# Reshaping a nanobody against ribosomal protein L7ae

The nanobody covers a mostly helical surface of 50S ribosomal protein L7ae from an Oscillospiraceae bacterium. Near the target's N-terminus, leucines sit among arginines and a serine, while helices and loops from later in the chain complete the patch.

Target sequence: MPNDRFLSLLGLARRAGKISLGFDSSVGSAIKKESALILTTKDISPKSMKELRYALTQCQVDIFEIPYDIDDMRSAVGKAVRIVSVNDGGFAAQARQLLNAVKGEE

Starting nanobody: QVQLQESGGGLVQAGGSLRLSCAASGTSRIFESMGWYRQAPGKERELVAGITRYGLIGYADSVKSRFTISRDNAKNTVYLQMNSLKPEDTAVYYCAAALNRAGEDEYWGQGTQVTVSS

A model of the two together, with the target as the first chain:
Amino acid sequence: MPNDRFLSLLGLARRAGKISLGFDSSVGSAIKKESALILTTKDISPKSMKELRYALTQCQVDIFEIPYDIDDMRSAVGKAVRIVSVNDGGFAAQARQLLNAVKGEE
Amino acid sequence: QVQLQESGGGLVQAGGSLRLSCAASGTSRIFESMGWYRQAPGKERELVAGITRYGLIGYADSVKSRFTISRDNAKNTVYLQMNSLKPEDTAVYYCAAALNRAGEDEYWGQGTQVTVSS
Repeated sequence: MPNDRFLSLLGLARRAGKISLGFDSSVGSAIKKESALILTTKDISPKSMKELRYALTQCQVDIFEIPYDIDDMRSAVGKAVRIVSVNDGGFAAQARQLLNAVKGEE
Repeated sequence: QVQLQESGGGLVQAGGSLRLSCAASGTSRIFESMGWYRQAPGKERELVAGITRYGLIGYADSVKSRFTISRDNAKNTVYLQMNSLKPEDTAVYYCAAALNRAGEDEYWGQGTQVTVSS
């Protein structure tokens, strides 16, 4: 299943030490130019999304909303967070490819 | 219980190749991920290469293009082909496998020494 693959990729990226978890850590990674992709869960509040975008105004990093909730994120990365940073270009590229496949199932 | 057994380590000259194998026993479940970590003296353990049950792969930057990970689900075995070895690749290499995506049910082998001489 495409959604199983996406969450499994995130788990692998976390074990590789290439995932920052939560708002503060993810913004920190983006400011340090370590972030290749920011991901937000589908249940992120509009307020939290606005705060994230404001915090990242000086950063050249894409923010992708994923079709998973906080419980899915916990199952993939072991922590209940709505925002993560993927800190590796290879993992980010694979994540983008799988995310496009999931969205195409609509 | 689940046991992981590494093989294929040894001494090799710089520029040479080694192939590591890790066979898992004690379960019929498919691991969500399998992979190789290494630890050199005085350094923290680091992921070298990992592979999901779906064949998605990640490599450490220092080994990209030189190492290739693969798995054989029928044999419950993961492999690491190490080419163009450098002295800085010298380490104990550990096989690891996880039954869930978050790595909460992870298992480790005893490690196999790889030594690359200049």

Numbering runs sequentially along each chain, without an antibody numbering scheme. Every structure here, and every gain, loss or tie, is computed rather than measured.

## Trial 1: R101->Q

The binder's R101, in CDR3, rests against target L7 and S8 and hydrogen-bonds to target S75. Glutamine brings a predicted loss. It hydrogen-bonds to target S8 and the D4 backbone but gives up the original contacts, perhaps because it is too short to span them.

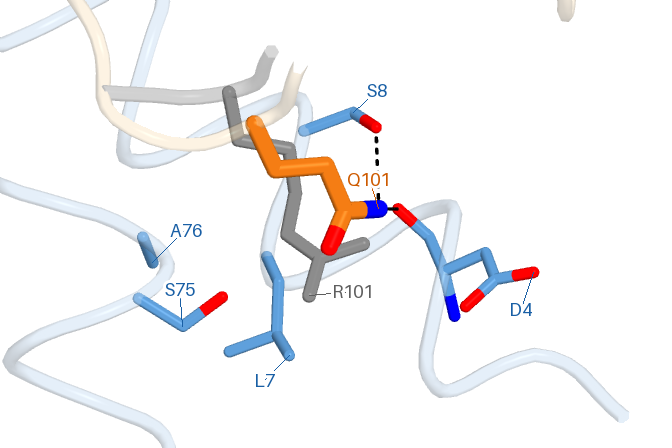
R101->Q near target D4, L7, S8 and S75, with the old side chain gray, the new one orange and target residues blue. These views use one predicted model apiece and draw its polar contacts as dashes; only those that persist from model to model count as bonds in the text.

## Trial 2: Y54->W, R101->K, A102->E

In CDR2, Y54 lies against target D4, R5 and S8. R101 spans target L7, S8 and S75, while A102 grazes target residues 74–78.

The predicted loss is large. W54 keeps only target R5, K101 bonds through its backbone to target R15, and E102 remains peripheral. Binder D105 gains a salt bridge to that arginine, but thinner packing around target S8 may outweigh it. No single change can be blamed.

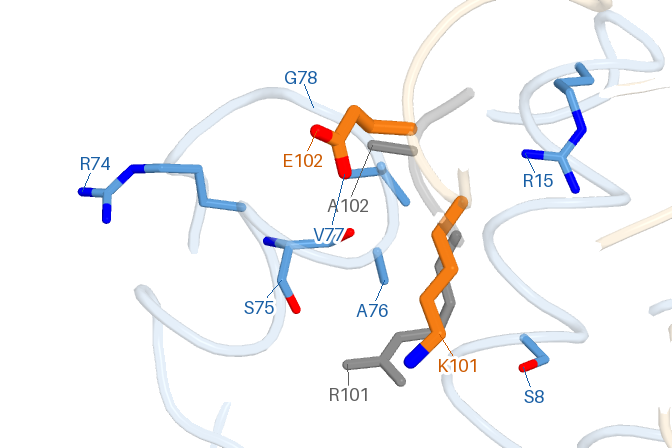
R101->K and A102->E beside target S8, R15 and residues 74–78.

## Trial 3: A98->L

A98, in CDR3, only brushes target R15. With leucine, the model predicts a loss. L98 presses against that arginine and binder R101 gains a salt bridge to target D4, so the contacts do not explain the result.

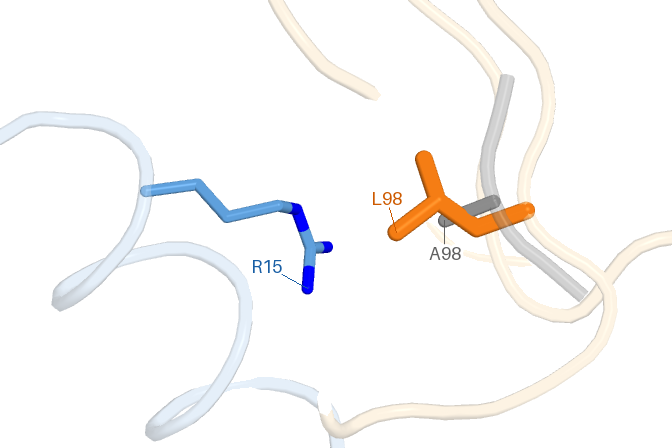
A98->L beside target R15.

## Trial 4: G50->L

G50, in CDR2, makes faint contact with target L12. This change gives a predicted loss. Leucine reaches target L12 and R15, and binder R101 again pairs with target D4. Fitting a side chain here may disturb how the surfaces sit together.

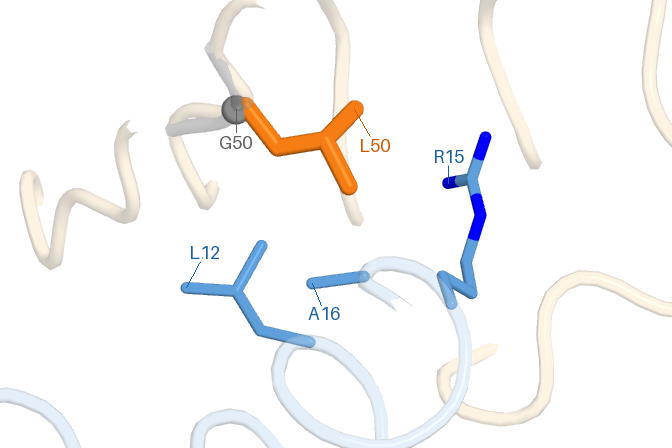
G50->L near target L12, R15 and A16.

## Trial 5: G50->T

Threonine now replaces the same glycine beside target L12. A large predicted loss follows, with no reliable placement of the binder. Threonine is smaller than leucine yet fares worse, so size cannot be the whole story; its branching near the backbone may matter.

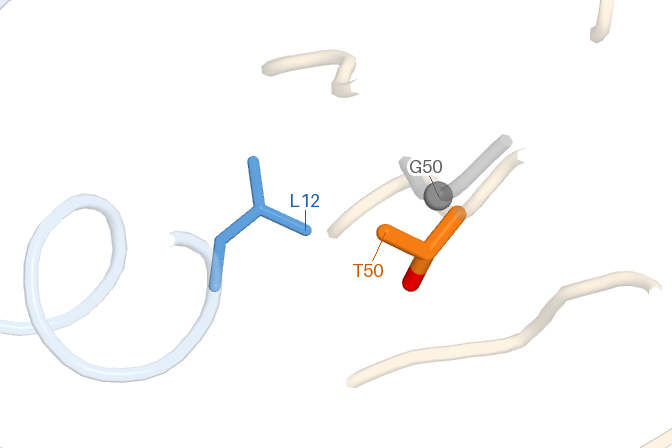
G50->T beside target L12.

## Trial 6: S33->R, G50->T, L56->D

S33, in CDR1, hydrogen-bonds to target R15. G50 skims target L12, and L56, in CDR2, leans on target R5 and L9.

The combination produces a large predicted loss, and its binding geometry is uncertain. Arginine facing arginine and aspartate beside leucine both look unfavorable, but G50->T already causes a similar loss alone.

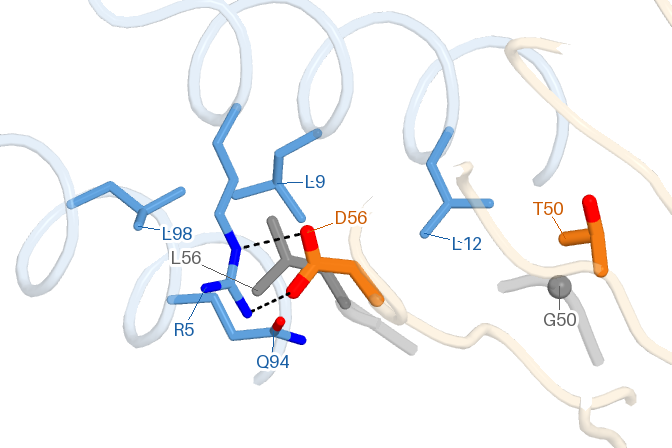
L56->D and G50->T near target R5, L9, L12, Q94 and L98.

## Trial 7: I57->F

I57, in CDR2, hydrogen-bonds through its backbone to target Q94. Phenylalanine yields a predicted gain and is carried forward. The backbone bond persists, and binder R101 adds packing against target S75. The ring makes no clear new contact, so any benefit may be indirect.

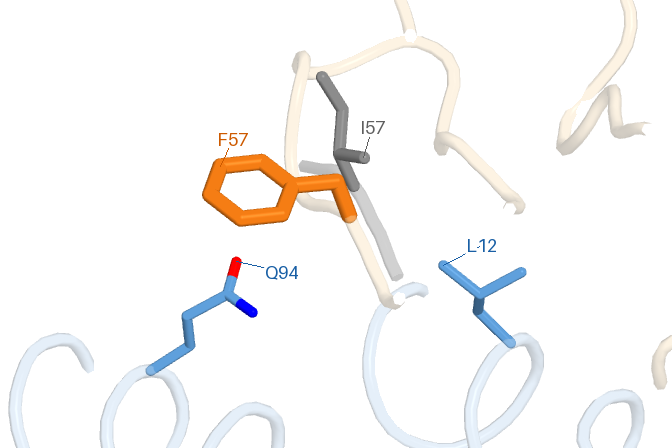
I57->F near target L12 and Q94.

## Trial 8: G50->I, Y54->H, L56->R

In the best design so far, G50 sits by target L12, Y54 covers target D4, R5 and S8, and L56 meets target R5, L9 and Q94.

The result is a large predicted loss, without a trustworthy model of the complex. Filling position 50 is one suspect, and placing a positive charge near target R5 is another.

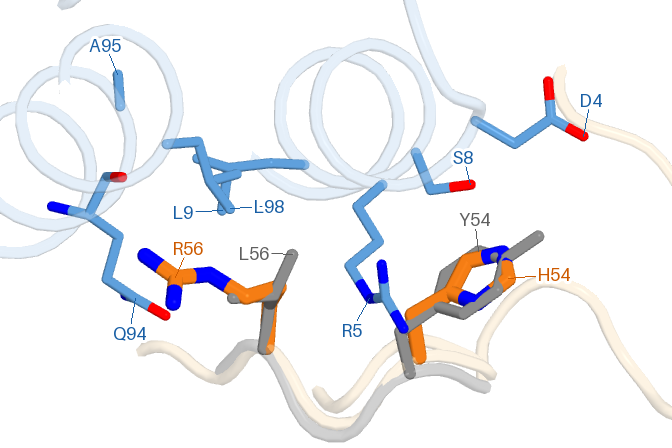
L56->R and Y54->H laid onto the earlier design's pose, near target D4, R5, S8, L9 and Q94.

## Trial 9: S33->D

Aspartate replaces the serine that hydrogen-bonds to target R15. Predicted binding is about the same, and S33 stays. D33 forms a salt bridge with that arginine and touches target L12, while binder A98 closes on target R15. However, binder R101 loses its packing against target S75, which may offset these additions.

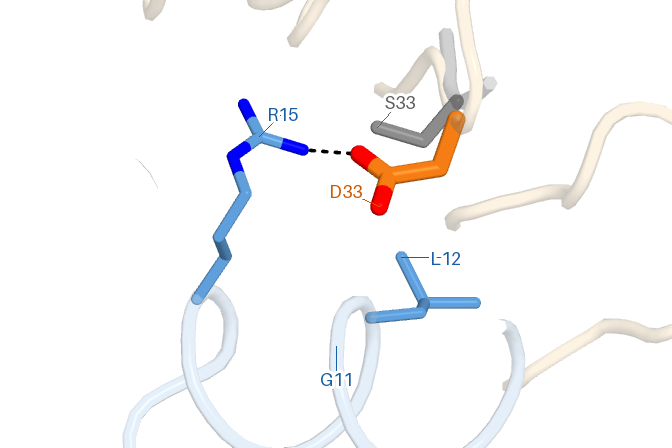
S33->D near target G11, L12 and R15.

## Trial 10: G50->W

The glycine next to target L12 becomes the largest side chain available. The model returns a large predicted loss and cannot settle on a bound arrangement. Every replacement tried alone here has lost, suggesting that this spot suits the absence of a side chain.

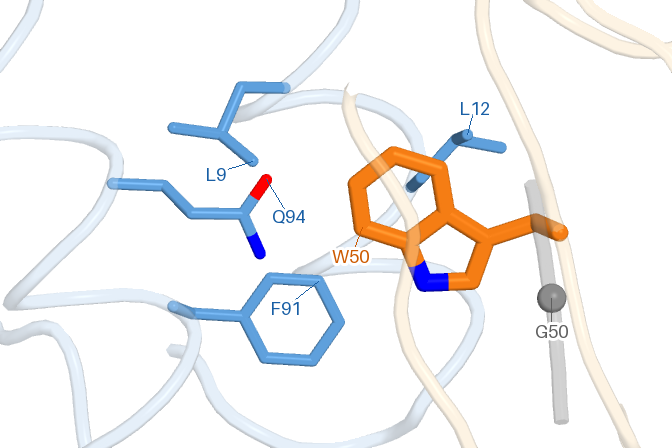
G50->W near target L9, L12, F91 and Q94.

## Trial 11: Y54->F, F57->I, R101->P

Y54 covers target D4, R5 and S8, and F57's backbone bonds to target Q94. R101 now forms a salt bridge with target D4 and contacts target L7, S8, S75 and A76.

Together these changes incur a large predicted loss. F54 trades target D4 for N3, and I57 keeps the backbone bond. P101 touches target P2 and bonds through its backbone to target R15. Losing arginine's broad coverage is a plausible cause, though the trial also undoes the earlier gain at 57.

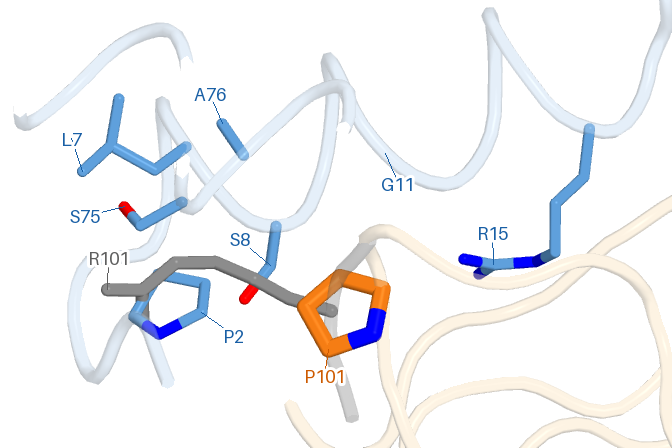
R101->P near target P2, L7, S8, R15, S75 and A76.

## Trial 12: F57->N

F57 holds target Q94 through its backbone. Asparagine leaves the prediction essentially unchanged, so phenylalanine remains. The bond survives, while binder R101 gains a backbone bond to target R15 and loses packing against target A76. Position 57 apparently does not require a ring.

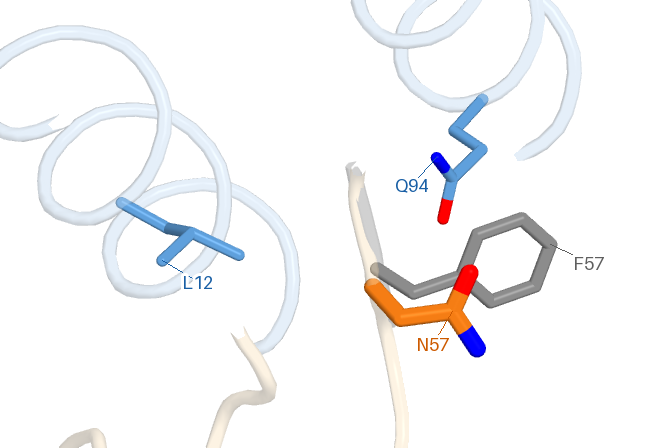
F57->N near target L12 and Q94.

## Trial 13: R101->Y

R101 stretches from its salt bridge with target D4 across target L7, S8, S75 and A76. Tyrosine delivers a predicted gain and joins F57 in the best design so far.

Y101 lies against all those residues and hydrogen-bonds to the target D4 backbone, while binder E32 settles against target S8. Broad coverage seems to matter more here than positive charge.

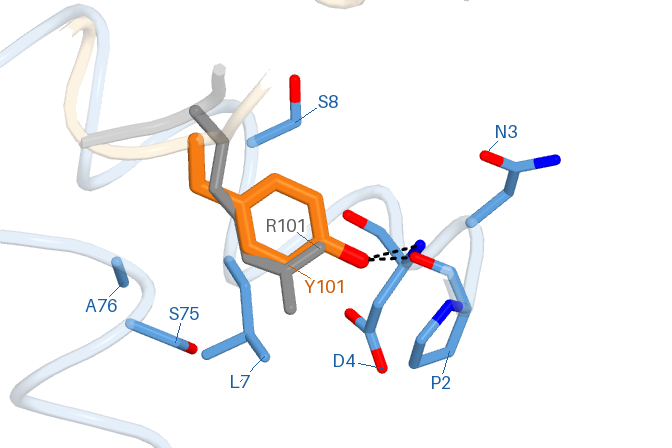
R101->Y near target D4, L7, S8, S75 and A76.

## Trial 14: F57->L, Y101->T, E104->N

F57 bonds to target Q94, Y101 covers target D4, L7, S8, S75 and A76, and E104, in CDR3, grazes target G78.

This trial ends in a large predicted loss. L57 keeps the backbone bond, N104 brushes target R15, and binder D105 pairs with that arginine. T101 hydrogen-bonds to target R15 and S75 but packs only against S8 and A76, and binder E32 loses its packing with target S8. Reduced coverage may be responsible, though no change is isolated.

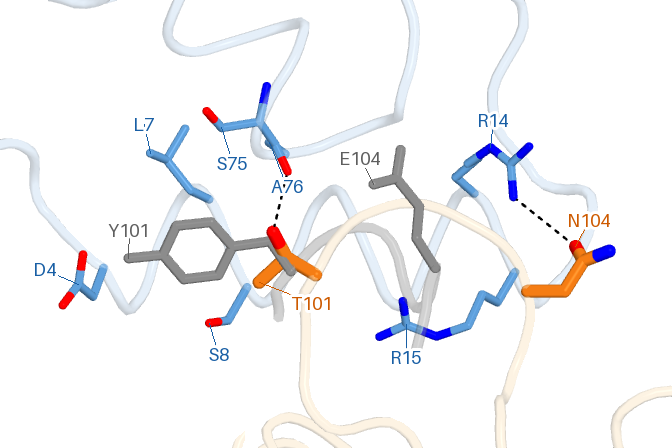
Y101->T and E104->N near target D4, L7, S8, R15, S75 and A76.

## Trial 15: S33->E

S33, the hydrogen-bond partner of target R15, becomes glutamate. The outcome is a large predicted loss. E33 makes a salt bridge to that arginine and touches target L12, while binder E32 loses its packing with target S8. The longer side chain may shift CDR1, but the contacts hardly explain so steep a drop.

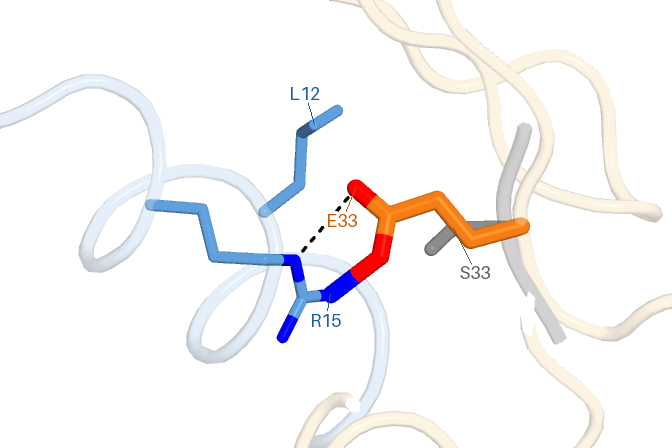
S33->E beside target L12 and R15.

## Trial 16: S33->E, A98->V, N100->D

All three binder positions border target R15: S33 hydrogen-bonds to it, while A98 and N100, in CDR3, touch it lightly. The combination earns a predicted gain and is kept.

E33 forms the salt bridge, lies against target L12 and R15, and hydrogen-bonds to the L12 backbone. V98 and D100 remain in light contact. Binder L56 now reaches target L98, and binder A102's backbone bonds to target R15. Since glutamate alone loses, V98, D100 or both may help the loops accommodate it.

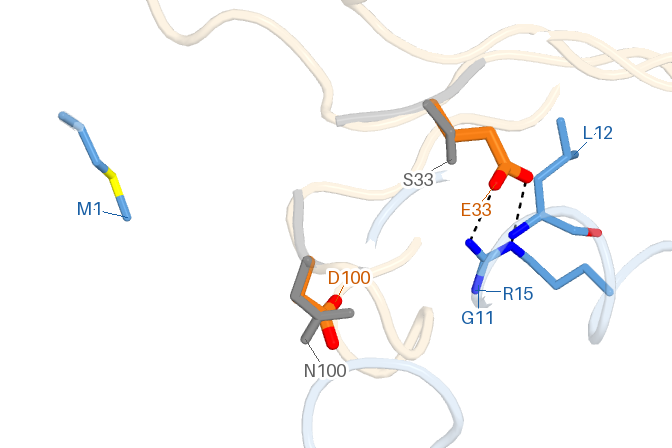
S33->E and N100->D near target M1, G11, L12 and R15.

## What this target wants

The best design overall carries S33->E, I57->F, A98->V, N100->D and R101->Y. It shows a large predicted gain over the start, and its interface is modelled with confidence.

Final nanobody: QVQLQESGGGLVQAGGSLRLSCAASGTSRIFEEMGWYRQAPGKERELVAGITRYGLFGYADSVKSRFTISRDNAKNTVYLQMNSLKPEDTAVYYCAAVLDYAGEDEYWGQGTQVTVSS

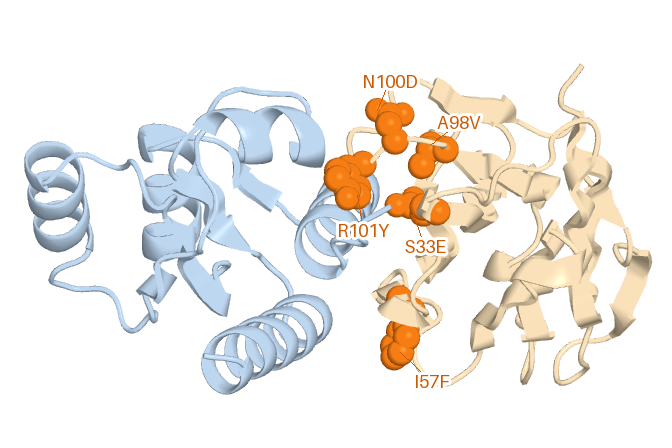
The final complex, with the target pale blue, the binder pale orange and side chains that differ from the start as orange spheres.

The predictions favor a broad side chain at binder position 101, with tyrosine the best tried, covering target L7, S8, S75 and A76. Around target R15, they favor E33 in the company of V98 and D100.

The binder's CDR2 supplies more packing: T52 against target S8 and L12, aromatic Y54 along target residues 3–5 and S8, and hydrophobic L56 against target R5, L9 and L98. None of these is tested alone. Position 57 holds target Q94 through its backbone, with phenylalanine and asparagine performing similarly. Binder E32 hydrogen-bonds to target S8, while framework L47, D61 and K64 meet target A16, K18 and D88, respectively.

The predictions argue against replacing binder G50, shrinking position 101, placing leucine at 98 or introducing E33 alone. On this surface, an added salt bridge or extra packing does not by itself secure a predicted gain.